Client: A tryptophan, the only one in the target sequence, lies on a strand at the site I am asking about. The target is RNA 2',3'-cyclic phosphodiesterase from Candidatus Altarchaeales, possibly one domain of it, and the binder is a 78-residue minibinder.

Target sequence: MRAFISINSPANISIDFNELAGVKFKAVDNKNIHLTLKFLGEITPKDAEEISNALNFIENGKKFKISLKGISAFPNENYIRVLWIGVAEGNKELCELQKMTDTALKFKFPNEKDFVPHLTIARLKYANNKASLKTFIEKYKNFEFLEFTAEKVSLMKSELRKEGPIYSEIKNFLLKN

Starting binder: QLTARELVTAFLERAVAKGFVPPPNSEQGSLFGEEFNEDEDAELMDTPSGMFLLMIKYAPTPEQRAFYRREYREFLRQ

Backbone model:
Amino acid sequence: MRAFISINSPANISIDFNELAGVKFKAVDNKNIHLTLKFLGEITPKDAEEISNALNFIENGKKFKISLKGISAFPNENYIRVLWIGVAEGNKELCELQKMTDTALKFKFPNEKDFVPHLTIARLKYANNKASLKTFIEKYKNFEFLEFTAEKVSLMKSELRKEGPIYSEIKNFLLKN
Amino acid sequence: QLTARELVTAFLERAVAKGFVPPPNSEQGSLFGEEFNEDEDAELMDTPSGMFLLMIKYAPTPEQRAFYRREYREFLRQ
């Protein structure tokens, strides 16, 4: 099964994609919007059990505030593959949580290099550089989208359907007050 | 020291110079080829490591795949 570790958005994020007229993209469905801490790739049910046991430390952590601010492009504005929203408040806490997750999973998974907290909102099959993309990114460069409290980290399963990926929770880890 | 995004940018520039990747901002260019399905590999598209893994997975020739593997090893070493 394909799996990843994430903090899911508790609320919808309203983005006016009509401003991207003439761009070929696929918006991420609001039900699938999340902050990925670690991609695990293909794992077995036995792996999922071992990973879940290794992640129990998360339940000793405290809740923290996350603010979602600013749209940017990945990998860069010349090779746009995704549009994402960055993290302002909670960035340090997310990076620390991710580092602890890497340490806990070192028995099977390599560390992430230069982890950047982000929330993907759209994926492009073709890299393009239409003026509307550049204008859109500049308009939302410092826009504040949502603030919420991180309360739960999830081990997620990803299944591909004809309609796109379907995400389901394998196990949840609740942060403390 | 270069960030992961700066390292990826430099890699893409080298791949363009070799003719393995279309020039930047191409209306028809694709990093991963026509067989790529963004829904299948959606979780890999938004990370530096994921991008290298996708380029290795969809490399059309052994030469191109070997180049991407070498670049990925160098990326991880930085």

Consultant: All structures and binding outcomes here come from computation rather than measurement. Each mutant carries replacements in the binder and is compared with the current lead, the best design so far.

Client: What does threonine 3 to asparagine do, just before helix 1?

Consultant: It comes out level in the prediction. Either side chain only grazes the target's Asp114. Binder Asn25 and Gly29 lose their respective contacts with target Asn129 and Ala127, at no evident cost.

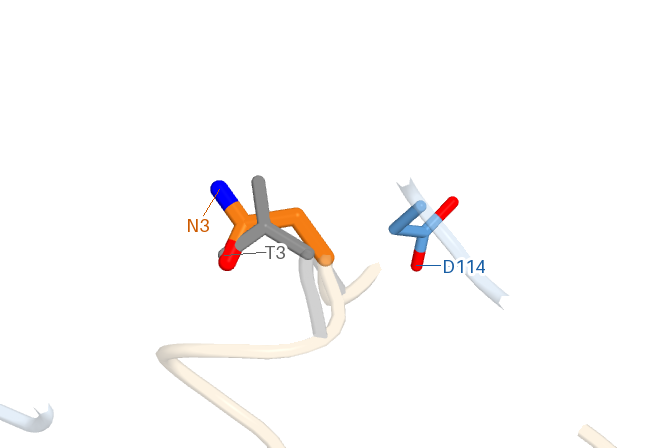
Threonine 3 to asparagine near target Asp114, with the old side chain gray, the new one orange and target residues blue. Throughout, dashed lines are the polar contacts of just the one model drawn; the description keeps to bonds found in a majority of the models.

Client: And leucine 76 to glutamate, in helix 3?

Consultant: The prediction hardly moves. Leucine has no lasting contact, and glutamate merely brushes target Lys113, forming no salt bridge despite their opposite charges.

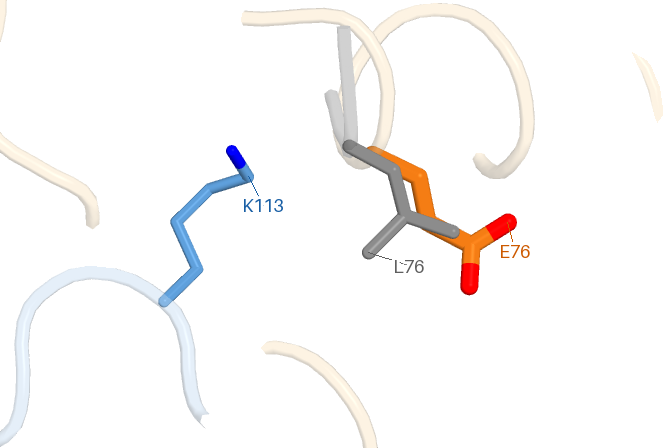
Leucine 76 to glutamate, with target Lys113.

Client: How about asparagine 25 to arginine with glutamate 40 to lysine, both in the long loop?

Consultant: That mutant ties with the current lead. Arginine gives up packing against target Asn129 and sits near the like-charged Lys134. Binder position 40 still touches target Leu160 and hydrogen-bonds to Arg2. That bond uses the binder's backbone, which may be why the charge reversal is tolerated.

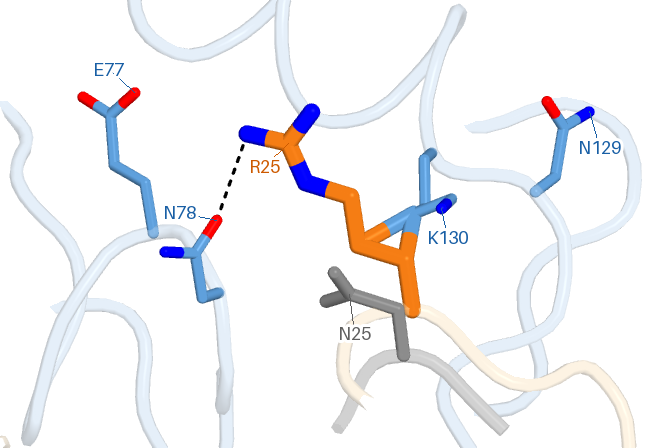
Asparagine 25 to arginine, with target Glu77, Asn78, Asn129 and Lys130.

Client: What of arginine 5 to valine, proline 22 to isoleucine and threonine 47 to asparagine?

Consultant: Together they leave the prediction about unchanged. In helix 1, valine cannot make arginine's hydrogen bond to the target's Ala73 backbone, while both loop positions remain marginal contacts. Binder Glu34 gains a backbone bond to target Lys125, and binder Met51 meets target Phe74, possibly compensating.

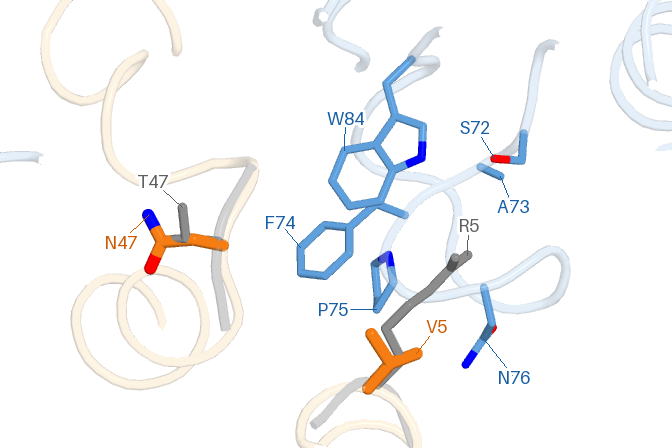
Arginine 5 to valine and threonine 47 to asparagine, with target Ala73, Phe74 and Pro75.

Client: Does glutamine 78 to serine matter, at the binder's tail?

Consultant: It comes out neither ahead nor behind. The hydrogen bond to target Lys113 comes from the backbone, which serine supplies equally well. The starting design remains the current lead.

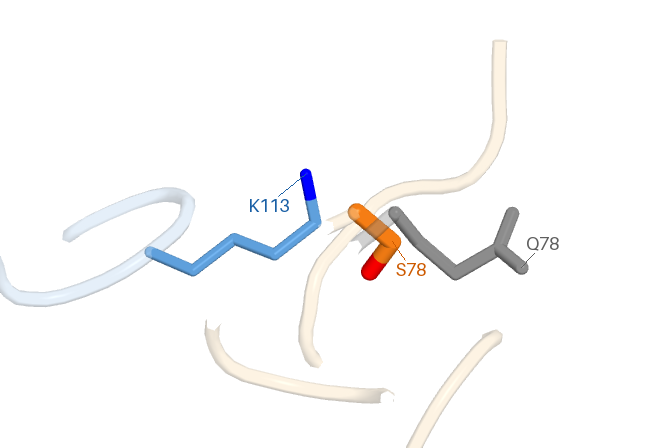
Glutamine 78 to serine, with target Lys113.

Client: Take threonine 3 to valine, aspartate 41 to serine and phenylalanine 75 to leucine.

Consultant: This mutant falls behind in the prediction. Valine settles against target Asp114, and position 41 still only skims target Arg2. In helix 3, leucine loses most of phenylalanine's contact with target Lys113. A broad ring may suit that lysine's long side chain better, but binder Ala42 also loses packing against target Arg123, and no single cause is isolated.

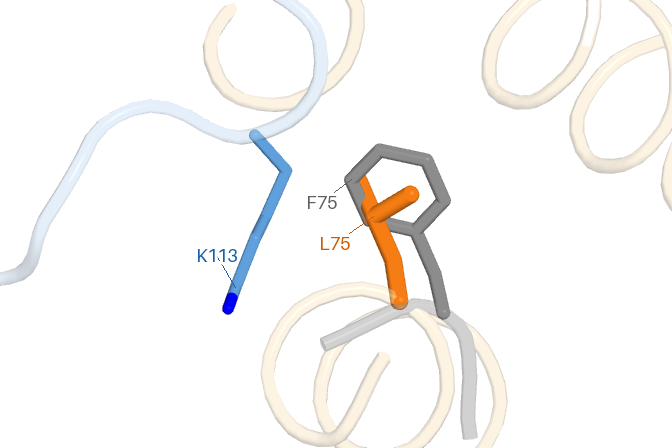
Phenylalanine 75 to leucine, with target Lys113.

Client: What happens with valine 21 to isoleucine and glutamate 38 to methionine, in the long loop?

Consultant: The pair comes out ahead in the prediction and becomes the current lead. Position 21 stays at the fringe of target Tyr79. Where glutamate meets only target Lys125, methionine also lies against Lys26, Arg123 and Leu124. These lysines and arginine have hydrocarbon stems beneath their charges, which plausibly suit a flexible nonpolar partner, though the two replacements share the credit.

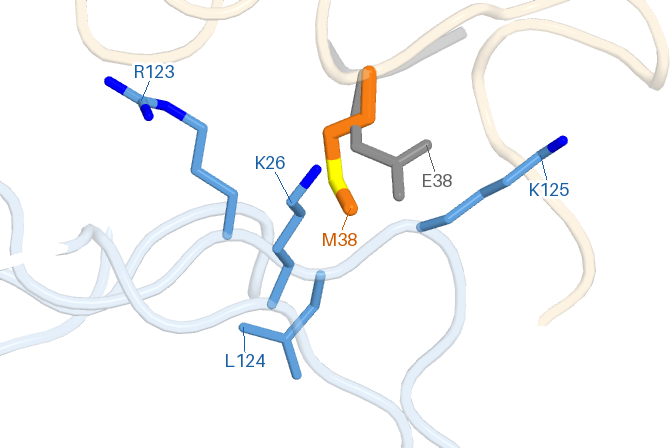
Glutamate 38 to methionine, with target Lys26, Arg123, Leu124 and Lys125.

Client: And glutamine 28 to aspartate, in the same loop?

Consultant: The prediction puts it ahead, so it is carried forward. Glutamine lightly touches target Tyr126 and Ala127, aspartate has no persistent partner, and some contacts elsewhere disappear. The contacts do not explain this gain.

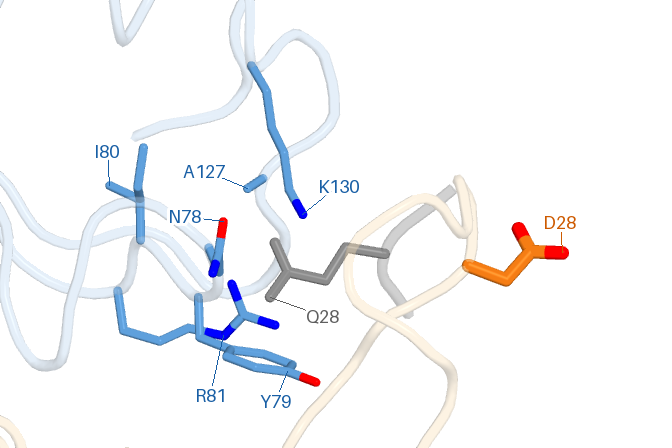
Glutamine 28 to aspartate, with target Tyr79, Arg81, Ala127 and Lys130.

Client: How do glycine 29 to glutamine, glutamate 43 to glycine and aspartate 46 to leucine fare?

Consultant: They come out far behind in the prediction, and the binder shifts position. Its loop loses Gly29's backbone bond to target Arg81, along with Glu43's salt bridge to target Arg2 and packing against Phe39. Leucine reaches target Phe74 and makes a backbone bond to His118, but forfeits aspartate's hydrogen bond to Thr120 and salt bridge to Arg123. Removing acids from this basic surface is a likely cause, though not separately tested.

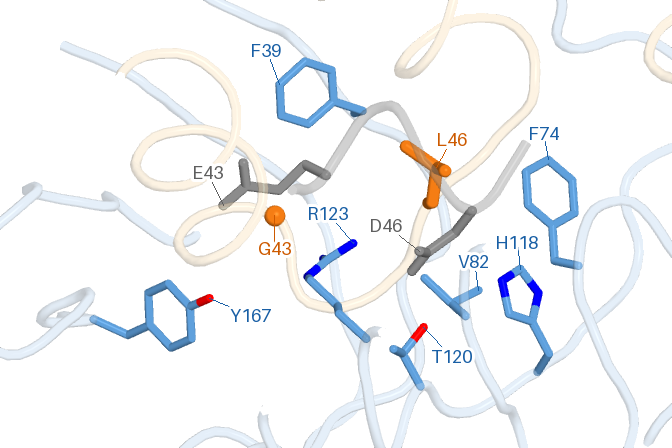
Aspartate 46 to leucine and glutamate 43 to glycine, with target Phe39, Phe74, His118, Thr120 and Arg123.

Client: What about arginine 5 to phenylalanine with methionine 38 to lysine?

Consultant: That combination lands behind the current lead. Phenylalanine trades the bond to target Ala73 for packing against Phe74, Trp84 and Val116. Lysine keeps none of methionine's contact with target Arg123, Leu124 and Lys125, perhaps through charge repulsion. Either replacement could contribute.

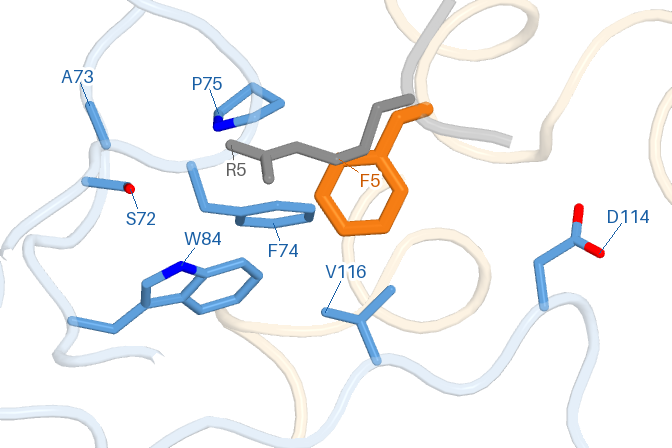
Arginine 5 to phenylalanine, with target Ala73, Phe74, Trp84 and Val116.

Client: And alanine 4 to tyrosine in helix 1, with leucine 76 to tyrosine in helix 3?

Consultant: The prediction is about even. Binder Tyr4 adds contact with target Phe74 but loses the backbone bond to Asp114. Binder Tyr76 hydrogen-bonds to target Glu112 and rests against Lys113, which binder Phe75 lets go. Gains and losses may cancel, and neither replacement is kept.

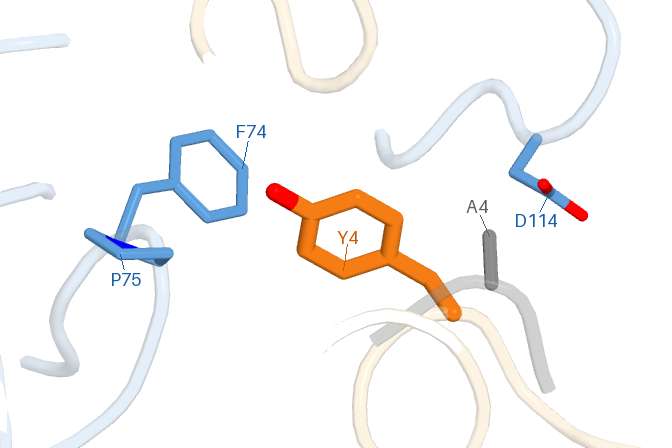
Alanine 4 to tyrosine, with target Phe74, Pro75 and Asp114.

Client: Consider glycine 29 to leucine, leucine 31 to serine and methionine 51 to phenylalanine.

Consultant: This mutant moves ahead in the prediction and is the new current lead. Binder Leu29 lies against target Tyr79, Ala127, Asn128 and Asn129, while serine abandons the old leucine's contacts with target Tyr79 and Arg81. The backbone bond to Arg81 passes from binder position 29 to Gly33, and binder Phe32 reaches Tyr79. In helix 2, phenylalanine covers target Phe74 and Pro75, as methionine does. The rearranged loop, the new ring or both may be responsible.

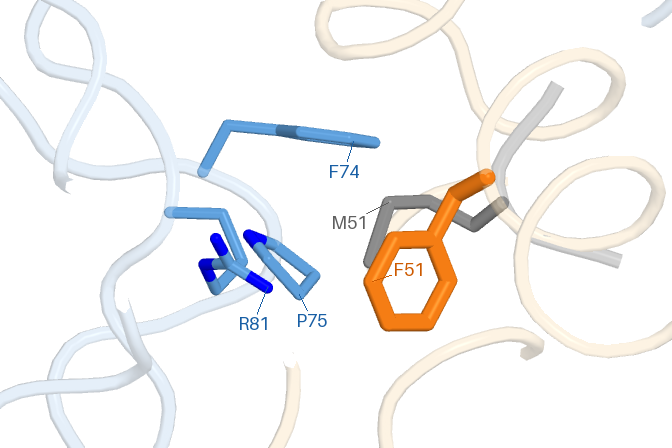
Methionine 51 to phenylalanine, with target Phe74, Pro75 and Arg81.

Client: What follows from arginine 5 to valine, methionine 38 to histidine and phenylalanine 75 to proline?

Consultant: The prediction places them far behind. Valine loses hydrogen bonds to the target backbone at Ala73 and Pro75. Histidine vacates methionine's patch, now target Phe25, Lys26 and Arg123 through Lys125. Proline leaves target Lys113 and may distort helix 3. Since an earlier mutant tolerates the same valine, the other replacements are the likelier causes.

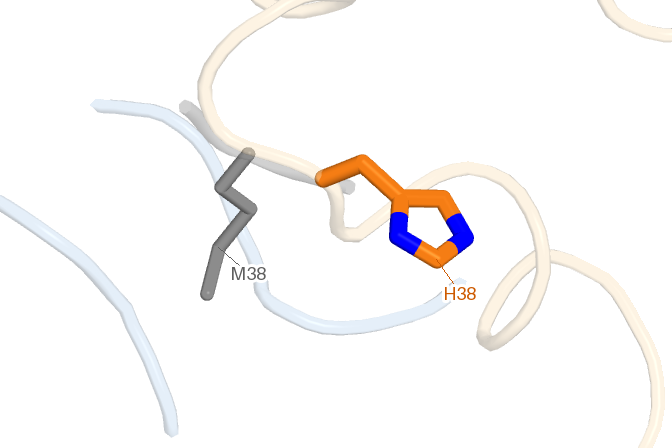
Methionine 38 to histidine, with the old binder laid onto the new pose and no target residue close enough to draw.

Client: How does serine 30 to tryptophan do, in the loop?

Consultant: It finishes level, so serine stays. Both touch target Tyr126, and tryptophan adds packing against Ala127 and Asn128 plus a backbone bond to Ala127. Extra contact alone does not ensure stronger predicted binding.

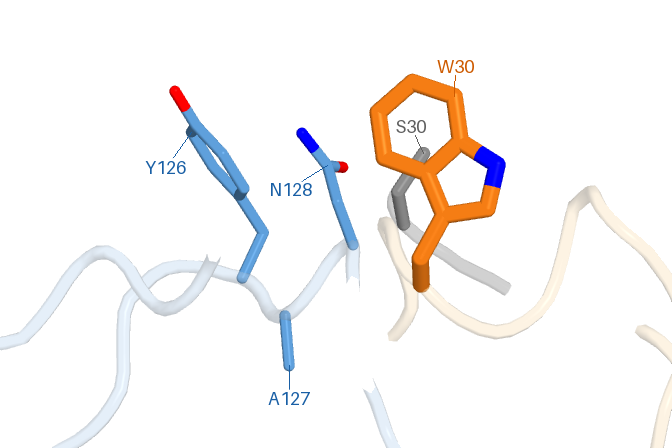
Serine 30 to tryptophan, with target Tyr126, Ala127 and Asn128.

Client: And leucine 12 to aspartate, in helix 1?

Consultant: It drops far behind in the prediction, with a shifted pose. Aspartate still touches target Tyr79 and gains a salt bridge to Arg81, but loses Pro75. Binder Ile21, Pro22 and Phe32 all lose their hold on Tyr79. Leucine seems to organize a nonpolar cluster that a charged group disrupts.

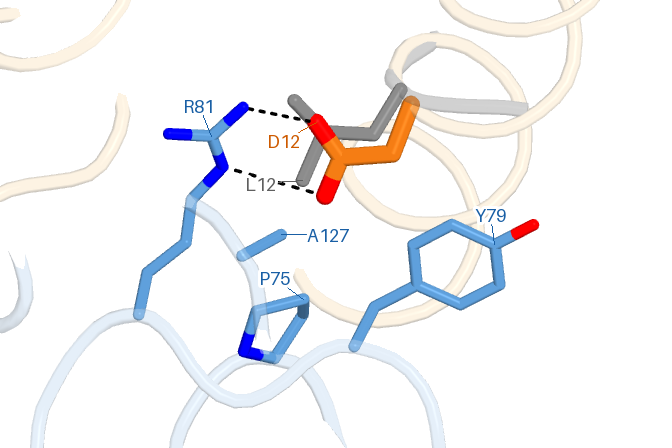
Leucine 12 to aspartate, with the old binder laid onto the new pose, beside target Pro75, Tyr79, Arg81 and Ala127.

Client: What about glycine 33 to glutamine?

Consultant: That one comes out behind. Glutamine leans on target Tyr126, but the backbone bond to target Arg81 disappears. Glycine's flexibility may let the loop adopt the shape that bond requires.

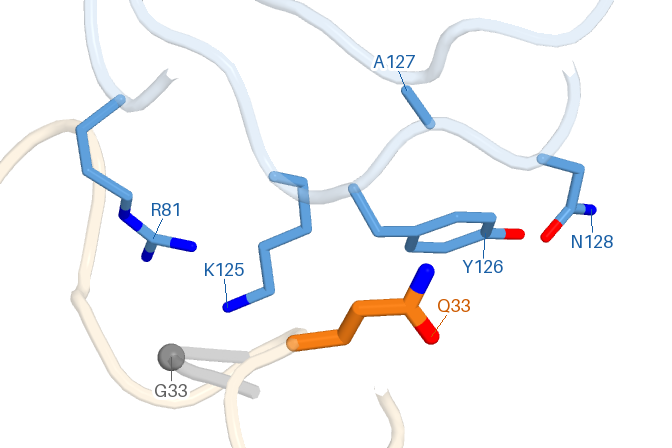
Glycine 33 to glutamine, with target Arg81, Lys125 and Tyr126.

Client: And phenylalanine 36 to valine with aspartate 46 to serine, both in the loop?

Consultant: They trail the current lead in the prediction. Valine scarcely reaches target Arg81, where phenylalanine rests. Serine preserves packing against target Val82, Trp84 and His118, but loses the hydrogen bonds to His118 and Thr120. Occupying that space may not be enough, although the missing ring could matter too.

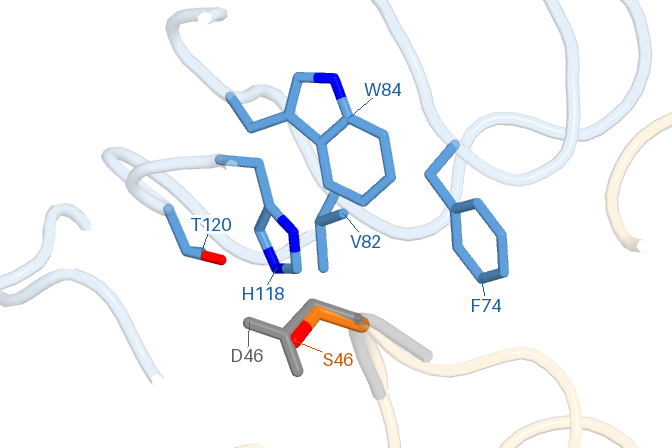
Aspartate 46 to serine, with target Val82, Trp84, His118 and Thr120.

Client: Which design is best overall?

Consultant: The one combining valine 21 to isoleucine, glutamine 28 to aspartate, glycine 29 to leucine, leucine 31 to serine, glutamate 38 to methionine and methionine 51 to phenylalanine. It comes out far ahead of the start in the prediction, with a confidently modelled interface.

Final binder: QLTARELVTAFLERAVAKGFIPPPNSEDLSSFGEEFNMDEDAELMDTPSGFFLLMIKYAPTPEQRAFYRREYREFLRQ

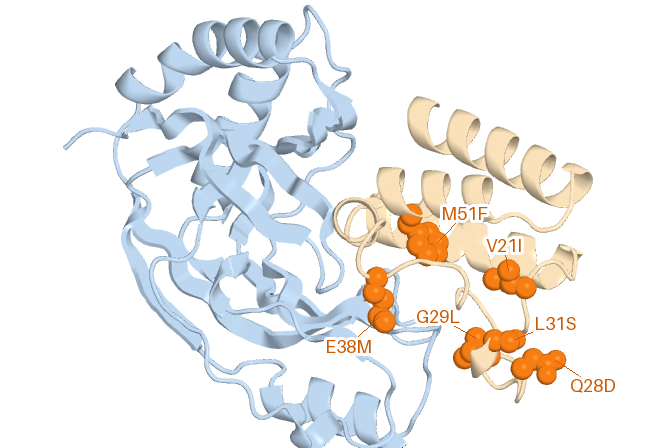
The whole final complex, with the target pale blue, the binder pale orange and side chains that differ from the start as orange spheres.

Client: So what does this target want from a binder?

Consultant: The predictions favor nonpolar cover over target Phe74, Pro75 and Tyr79, supplied by binder Leu12, Leu29, Phe32 and Phe51, with the clearest evidence for Leu12. In the binder's loop, single replacements support glycine at 33 and, for unclear reasons, aspartate at 28.

Combined replacements suggest, less firmly, methionine at binder position 38 against the target's lysine and arginine stems, glutamate at 43 near target Arg2, and aspartate at 46 bonding to target His118 and Thr120. They also lean toward phenylalanine at binder positions 36 and 75, against target Arg81 and Lys113 respectively.

The predictions disfavor aspartate at binder position 12, glutamine at 33, and mutants that put lysine or histidine at 38 or strip the acids from 43 and 46. They give little reason to add bulk at 30 or 76 merely to touch more of the target.